The target is an HTH merR-type domain-containing protein: MARSRHVYTLKEVAALIGENLELIEEVTANSDNIIDGEMIHVSDGSEYGTRALTQDGVECLQDLLADIRTWDGGIRAFLVGEQCDPGMIERVMADEKKR

The starting design was a 91-residue minibinder: MSERELDKVKTRIRNAILRGYFELKQKARKELAKQPEIAWELVQEFKKEKHKQNKALDEASEEELKKVVKEFEKTRKILLKKLNYYINLYN

A model of the two together, with the target as the first chain:
């Protein structure tokens, strides 16, 4: 018998775990960062679709973000190193200040 | 160990692999800023090795995890030596 799996869009994940959506989008842009099978692409009628995570994928993401925050320079250094747009970096860091 | 516990261990190893390759990438871009083509080629090699190691991690049994970590540490050291060779050559 197939079981249904509950999955969360990245927008829903951001709201549920209190993370900046642009940060989550950057971290999950490389599928290697999430355990195989716990991130899926959802074809939803939009031009590009959306990405979603299982509950285990959300936990993996939380663990990854917690780990990045321990790195030298934390979230900012990570985003700079990923060559993210400076405006995006400042939007993410504004949310990070509120944590 | 349970499947869930194994996934948590794999997550920690995956995060360590990501950190190791991120640090190599950062060093390449910083130290070879005046040689961007060489830095780019090294970063592509780092990405290829990271992907290979993450694939091996995904496929690993509990008993294979120590081997995966050992191979990551070995490869990271080799790539760091290669990076330092180019840094020394051009700086």
């Amino acid at each position: 018998m197939a079981r249904s799996r509950h999955v969360y869009t990245l927008k829903e994940v951001a709201a549920l775990i209190g993370e900046n959506l642009e940060l989550i989008e950057e971290v999950t842009a490389n599928s290697d960062n999430i355990i195989d099978g716990e991130m899926i692409h959802v074809s939803d009628g939009s031009e590009y679709g959306t990405r979603a995570l299982t509950q285990d994928g959300v936990e993996c993401l939380q663990d990854l973000l917690a780990d990045i925050r321990t790195w030298d320079g934390g979230i900012r250094a990570f985003l700079v190193g990923e060559q993210c747009d400076p405006g995006m970096i400042e939007r993410v860091m504004a949310d990070e200040k509120k944590r | 160990m349970s499947e869930r516990e194994l996934d948590k261990v794999k997550t920690r190893i995956r995060n360590a692999i990501l950190r190791g390759y991120f640090e190599l990438k950062q060093k390449a871009r910083k130290e070879l800023a005046k040689q961007p083509e060489i830095a780019w080629e090294l970063v592509q090699e780092f990405k290829k090795e990271k992907h290979k190691q993450n694939k091996a991690l995904d496929e690993a049994s509990e008993e294979e995890l120590k081997k995966v970590v050992k191979e990551f540490e070995k490869t990271r050291k080799i790539l760091l030596k290669k990076l330092n060779y180019y840094i020394n050559l051009y700086n």

The binder's first helix ran from an acidic patch on the target (Glu38, Asp56, Glu59), across Cys60, Leu64 and Trp71, to Gly81 and Glu82. Its second helix lay beside target Asp32 and Asn33. Every structure and every verdict on binding here came from computation, with no experiment behind it.

The first round made R19V in the binder's first helix, where Arg19 rested against target Trp71. The calculation strongly disfavored it. No reliable pose emerged, so one can only infer that a short, branched valine covered the tryptophan ring poorly.

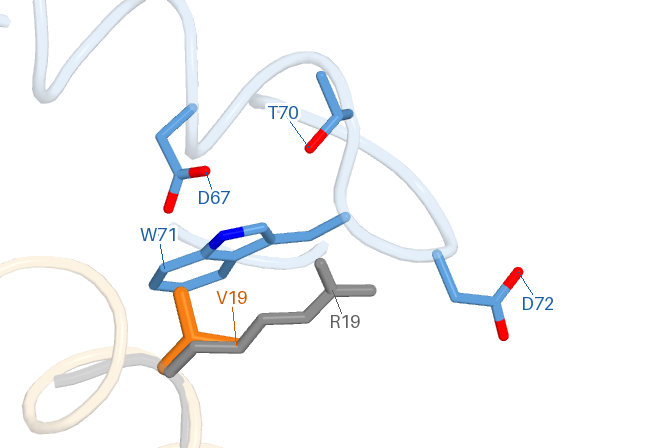
R19V overlaid on the earlier pose, with the old side chain gray, the new one orange, and target Asp67, Thr70, Trp71 and Asp72 blue. In every panel, a dashed line is a polar contact in that particular model; the text goes by what most predictions agree on, which may be fewer bonds.

R19E replaced the same Trp71 partner with an acid. This variant was expected to be a much weaker binder, and it too could not be placed with confidence. A carboxylate was probably unwelcome near target Asp67 and Asp72.

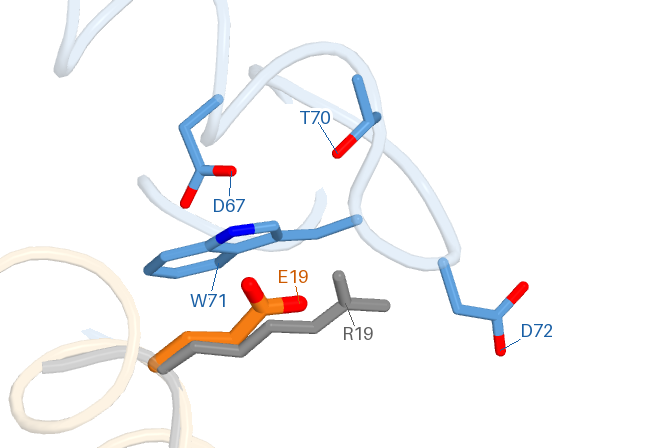
R19E overlaid on the earlier pose, near target Asp67, Trp71 and Asp72.

One turn along, F22H changed a ring that touched target Trp71, Phe78 and Gly81. The substitution was predicted to be harmless, though no improvement. Histidine kept only Trp71, suggesting that the other two contacts were dispensable.

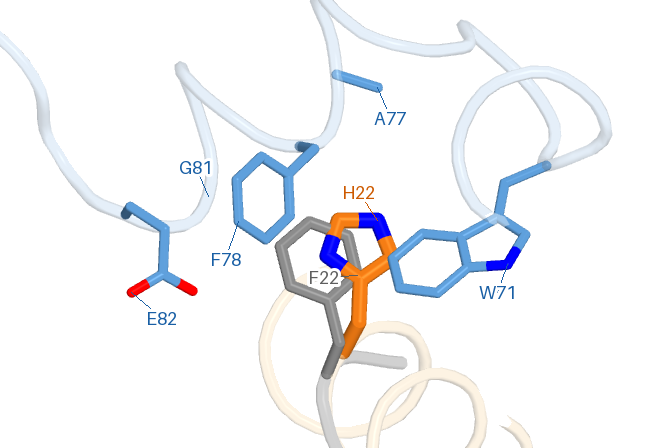
F22H beside target Trp71, Phe78 and Gly81.

Binder Thr11 sat against target Cys60, and T11R lengthened it. Predicted binding hardly moved. Arginine reached target Ile35 and the Asp56 backbone and formed salt bridges with Glu59 and Asp63, gains perhaps offset by the cost of ordering and desolvating a flexible side chain.

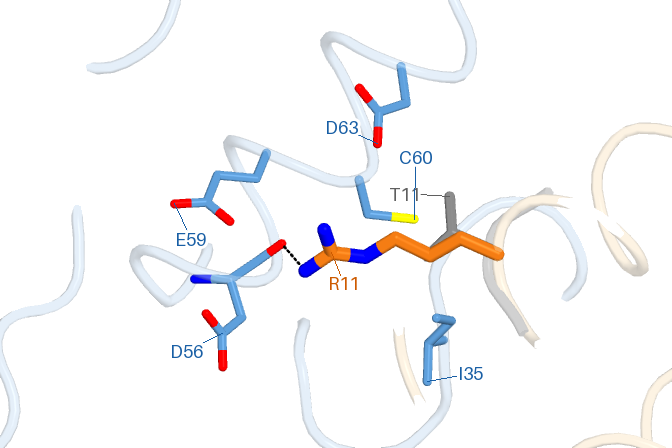
T11R among target Ile35, Asp56, Glu59, Cys60 and Asp63.

Near the binder's N-terminus, R4E reversed a charge that paired with target Asp56 and Glu59. The calculation was indifferent. Glutamate found no lasting partner, so those salt bridges at the end of the helix apparently contributed little.

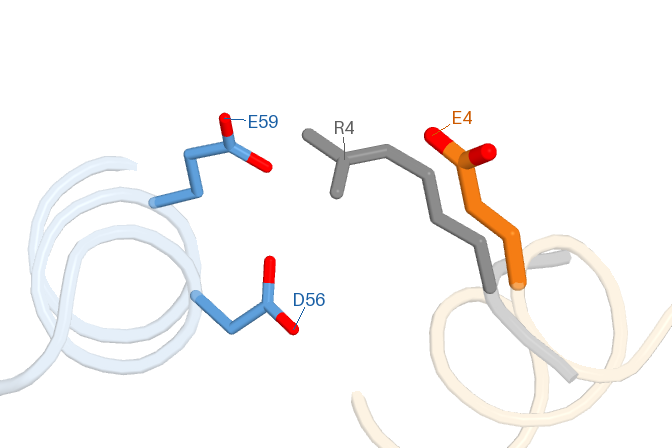
R4E with target Asp56 and Glu59.

On the second helix, K50R replaced a lysine hydrogen-bonded to target Asn33. Binding was expected to stay about the same, leaving the starting design as the incumbent. Arginine preserved the positive charge and paired with target Asp32 and Glu82, seemingly an even trade.

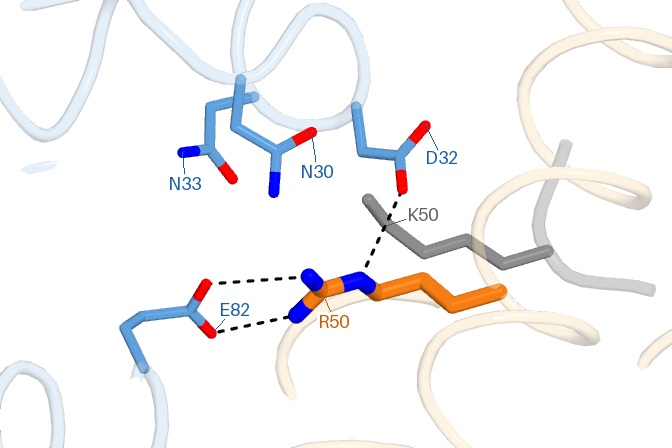
K50R near target Asp32, Asn33 and Glu82.

Back on the first helix, D7K changed an aspartate that touched target Ile35 and lay close to Glu38 and Asp56. It was predicted to stabilize the complex greatly, and the variant became the incumbent. Lysine kept the Ile35 contact and formed salt bridges with both acids, while binder Lys50 gained one with target Asp32. Turning repulsion into attraction at position 7 was the likely cause.

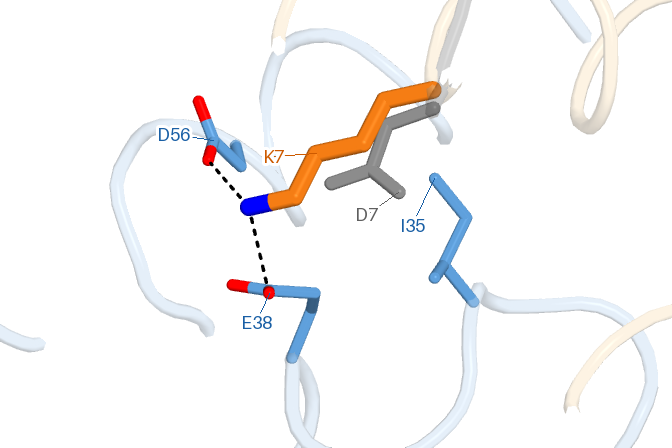
D7K with target Ile35, Glu38 and Asp56.

With Lys7 carried forward, N15F put a ring where the binder's asparagine met target Leu64 and Asp67. Binding was predicted to diminish sharply. Phenylalanine added target Cys60 and Asp63, but binder Thr11 lost Cys60 and Arg4 lost its bridge to Asp56. The ring may have crowded its neighbors while shielding the target's acids from water.

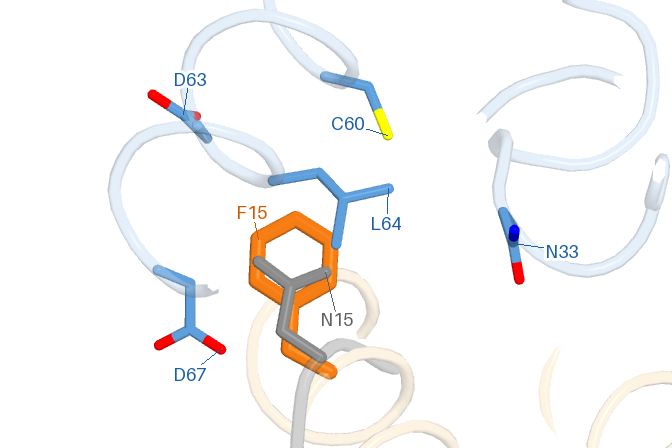
N15F against target Cys60, Asp63, Leu64 and Asp67.

T11Y returned to the threonine on target Cys60. The calculation disfavored this substitution. Tyrosine held Cys60 and reached target Ile35, which binder Lys7 gave up, and binder Arg14 lost target Ile34. The new side chain may have fitted awkwardly beside this loop.

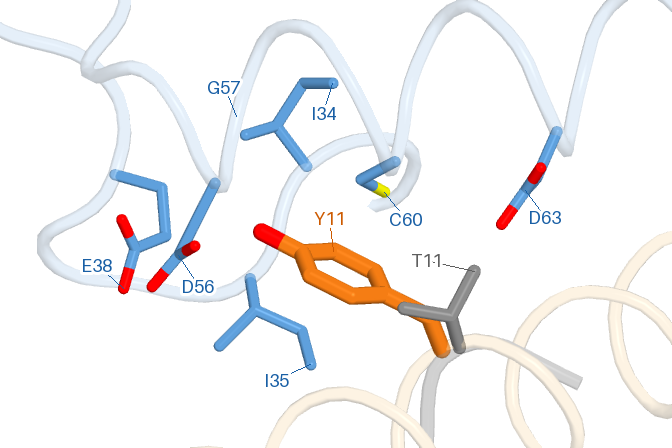
T11Y near target Ile34, Ile35 and Cys60.

In the middle of the first helix, Leu18 lay against target Leu64 and Trp71, and L18R gave it a charge. This was predicted to be harmful. Arginine retained both contacts and hydrogen-bonded to target Asn33, which probably did not repay placing a charge against a nonpolar surface.

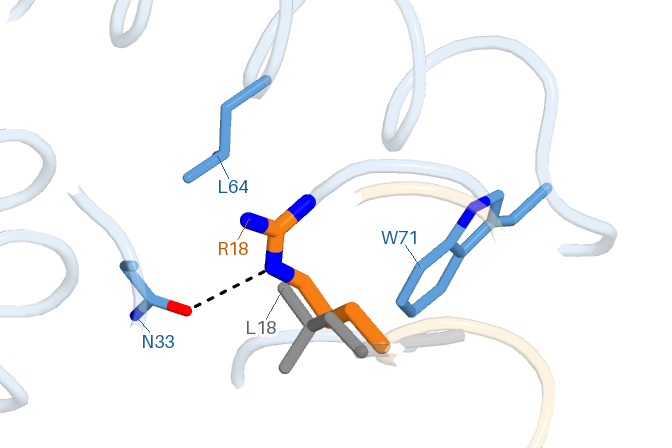
L18R with target Asn33, Leu64 and Trp71.

K50M removed the amine that bound target Asp32 and Asn33. The result was expected to be a weaker binder than the incumbent. Methionine only grazed target Asn30 and Asp32. Since arginine had been tolerated here, the loss of a charged hydrogen-bond donor was the likely fault.

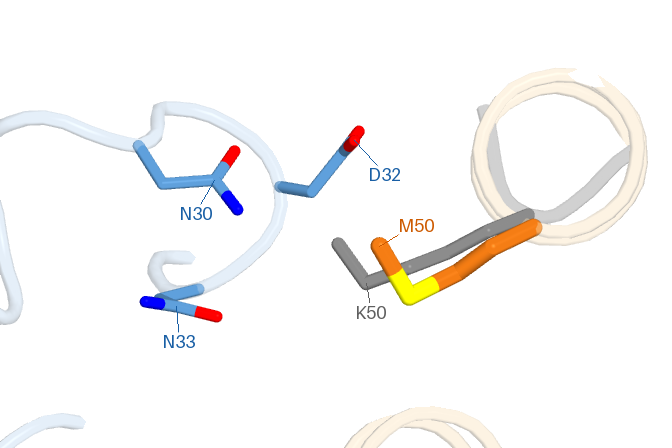
K50M beside target Asn30, Asp32 and Asn33.

Another round at position 11, T11F, swapped the threonine touching target Cys60 for phenylalanine. It was predicted to be harmless, and the incumbent stayed. The ring contacted target Ile35, Asp56 and Cys60. With arginine also tolerated, tyrosine's trouble seemed to lie in its hydroxyl more than its bulk, though the contacts did not show why.

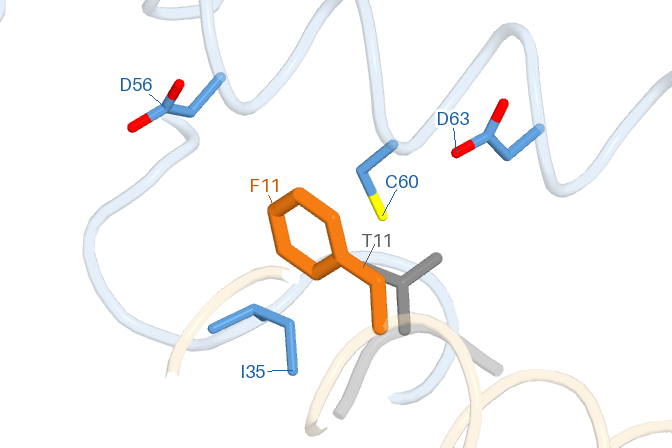
T11F among target Ile35, Asp56 and Cys60.

N54I altered a second-helix asparagine that hydrogen-bonded to both the side chain and the backbone of target Asp32. The substitution was predicted to boost binding, and it joined Lys7 in the incumbent. Isoleucine simply leaned on Asp32, while binder Arg19 and Lys25 gained hydrogen bonds to target Thr70 and the Gly81 backbone, respectively. A few packing contacts were lost elsewhere, so the binder may have settled differently, and the asparagine's bonds may have been worth little more than bonds to water.

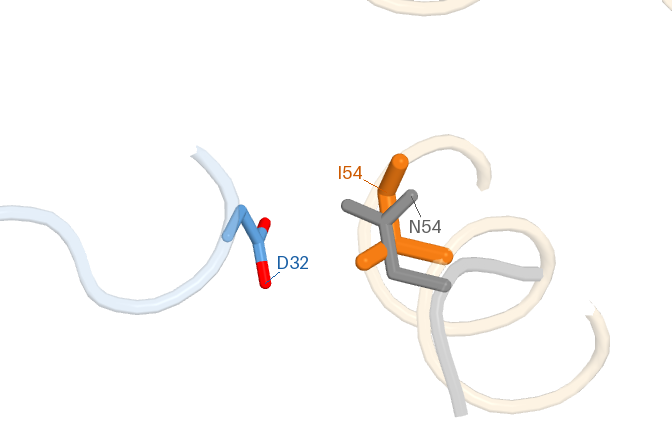
N54I next to target Asp32.

On that background, L18K replaced a leucine now touching target Asn33, Leu64 and Trp71. It was predicted to destabilize the complex severely. Lysine hydrogen-bonded to Asn33 and kept Trp71 but lost Leu64. As with arginine, partly burying a charge was the probable cost.

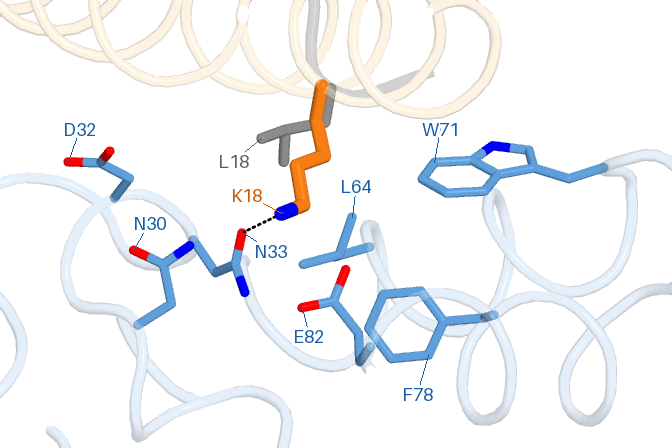
L18K with target Asn33, Leu64 and Trp71.

Farther along the first helix, K25R changed a lysine that engaged target Gly81 and Glu82. The calculation favored neither version, so lysine remained. Arginine let go of Gly81 but kept the Glu82 salt bridge, which may have been enough.

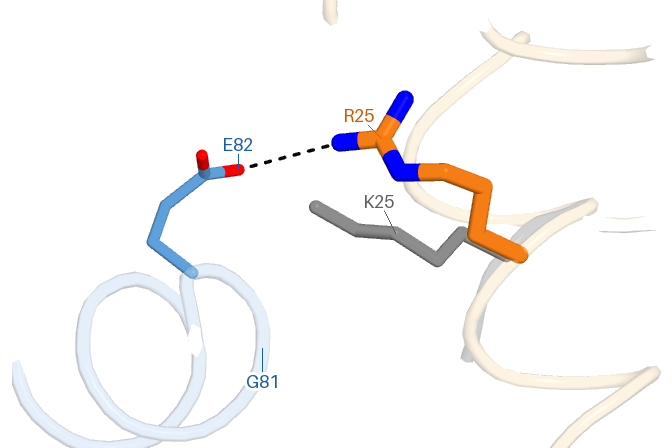
K25R beside target Gly81 and Glu82.

R19Y exchanged the arginine that now bonded to target Thr70 as well as lying on Trp71. Predicted binding was essentially unchanged, and the substitution was not kept. Tyrosine lost Thr70 but stayed on Trp71, and binder Asn15 gained a hydrogen bond to target Asp67. Set against valine and glutamate, tried on the starting design, this suggested that a large, flat group mattered more than a positive charge.

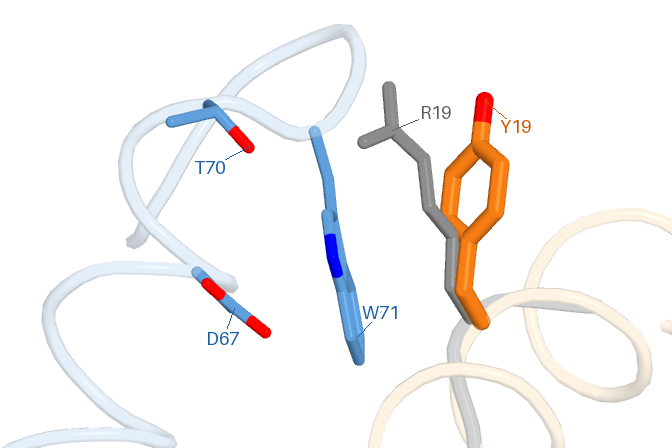
R19Y near target Asp67, Thr70 and Trp71.

The best design overall was D7K/N54I, confidently modelled and expected to be a much stronger binder than the start: MSERELKKVKTRIRNAILRGYFELKQKARKELAKQPEIAWELVQEFKKEKHKQIKALDEASEEELKKVVKEFEKTRKILLKKLNYYINLYN

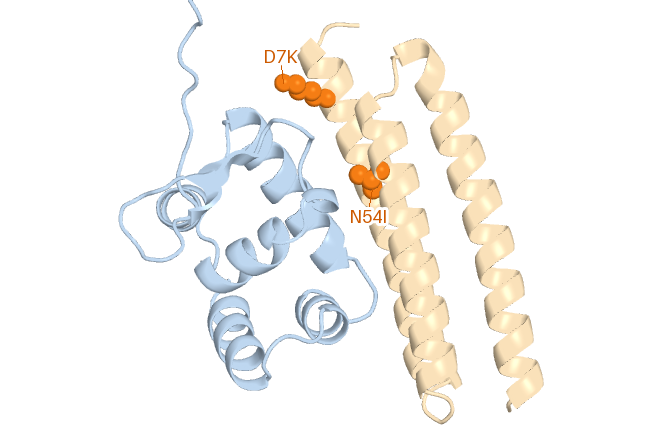
The final complex, with the target pale blue, the binder pale orange, and binder Lys7 and Ile54 as orange spheres.

The predictions favored a binder that met this target's acids with positive charge and its nonpolar center with packing. The clearest preference was for lysine over aspartate at binder position 7, facing target Glu38 and Asp56. In the center, they favored leucine at 18 against target Leu64 and Trp71, and arginine or tyrosine at 19 on Trp71. Near target Asp32, they preferred isoleucine to asparagine at 54 and a basic residue at 50, although Lys50 made no steady contact in the final model. Binder positions 4, 22 and 25 each tolerated the one alternative tried.

The choices to avoid, by the same predictions, were a positive charge at 18, valine or glutamate at 19, phenylalanine in place of the small polar Asn15, tyrosine at 11 and methionine at 50. Extra contacts alone were a poor guide: new salt bridges from position 11 left computed binding unchanged, whereas those that replaced a repulsion at position 7 came with the largest predicted gain.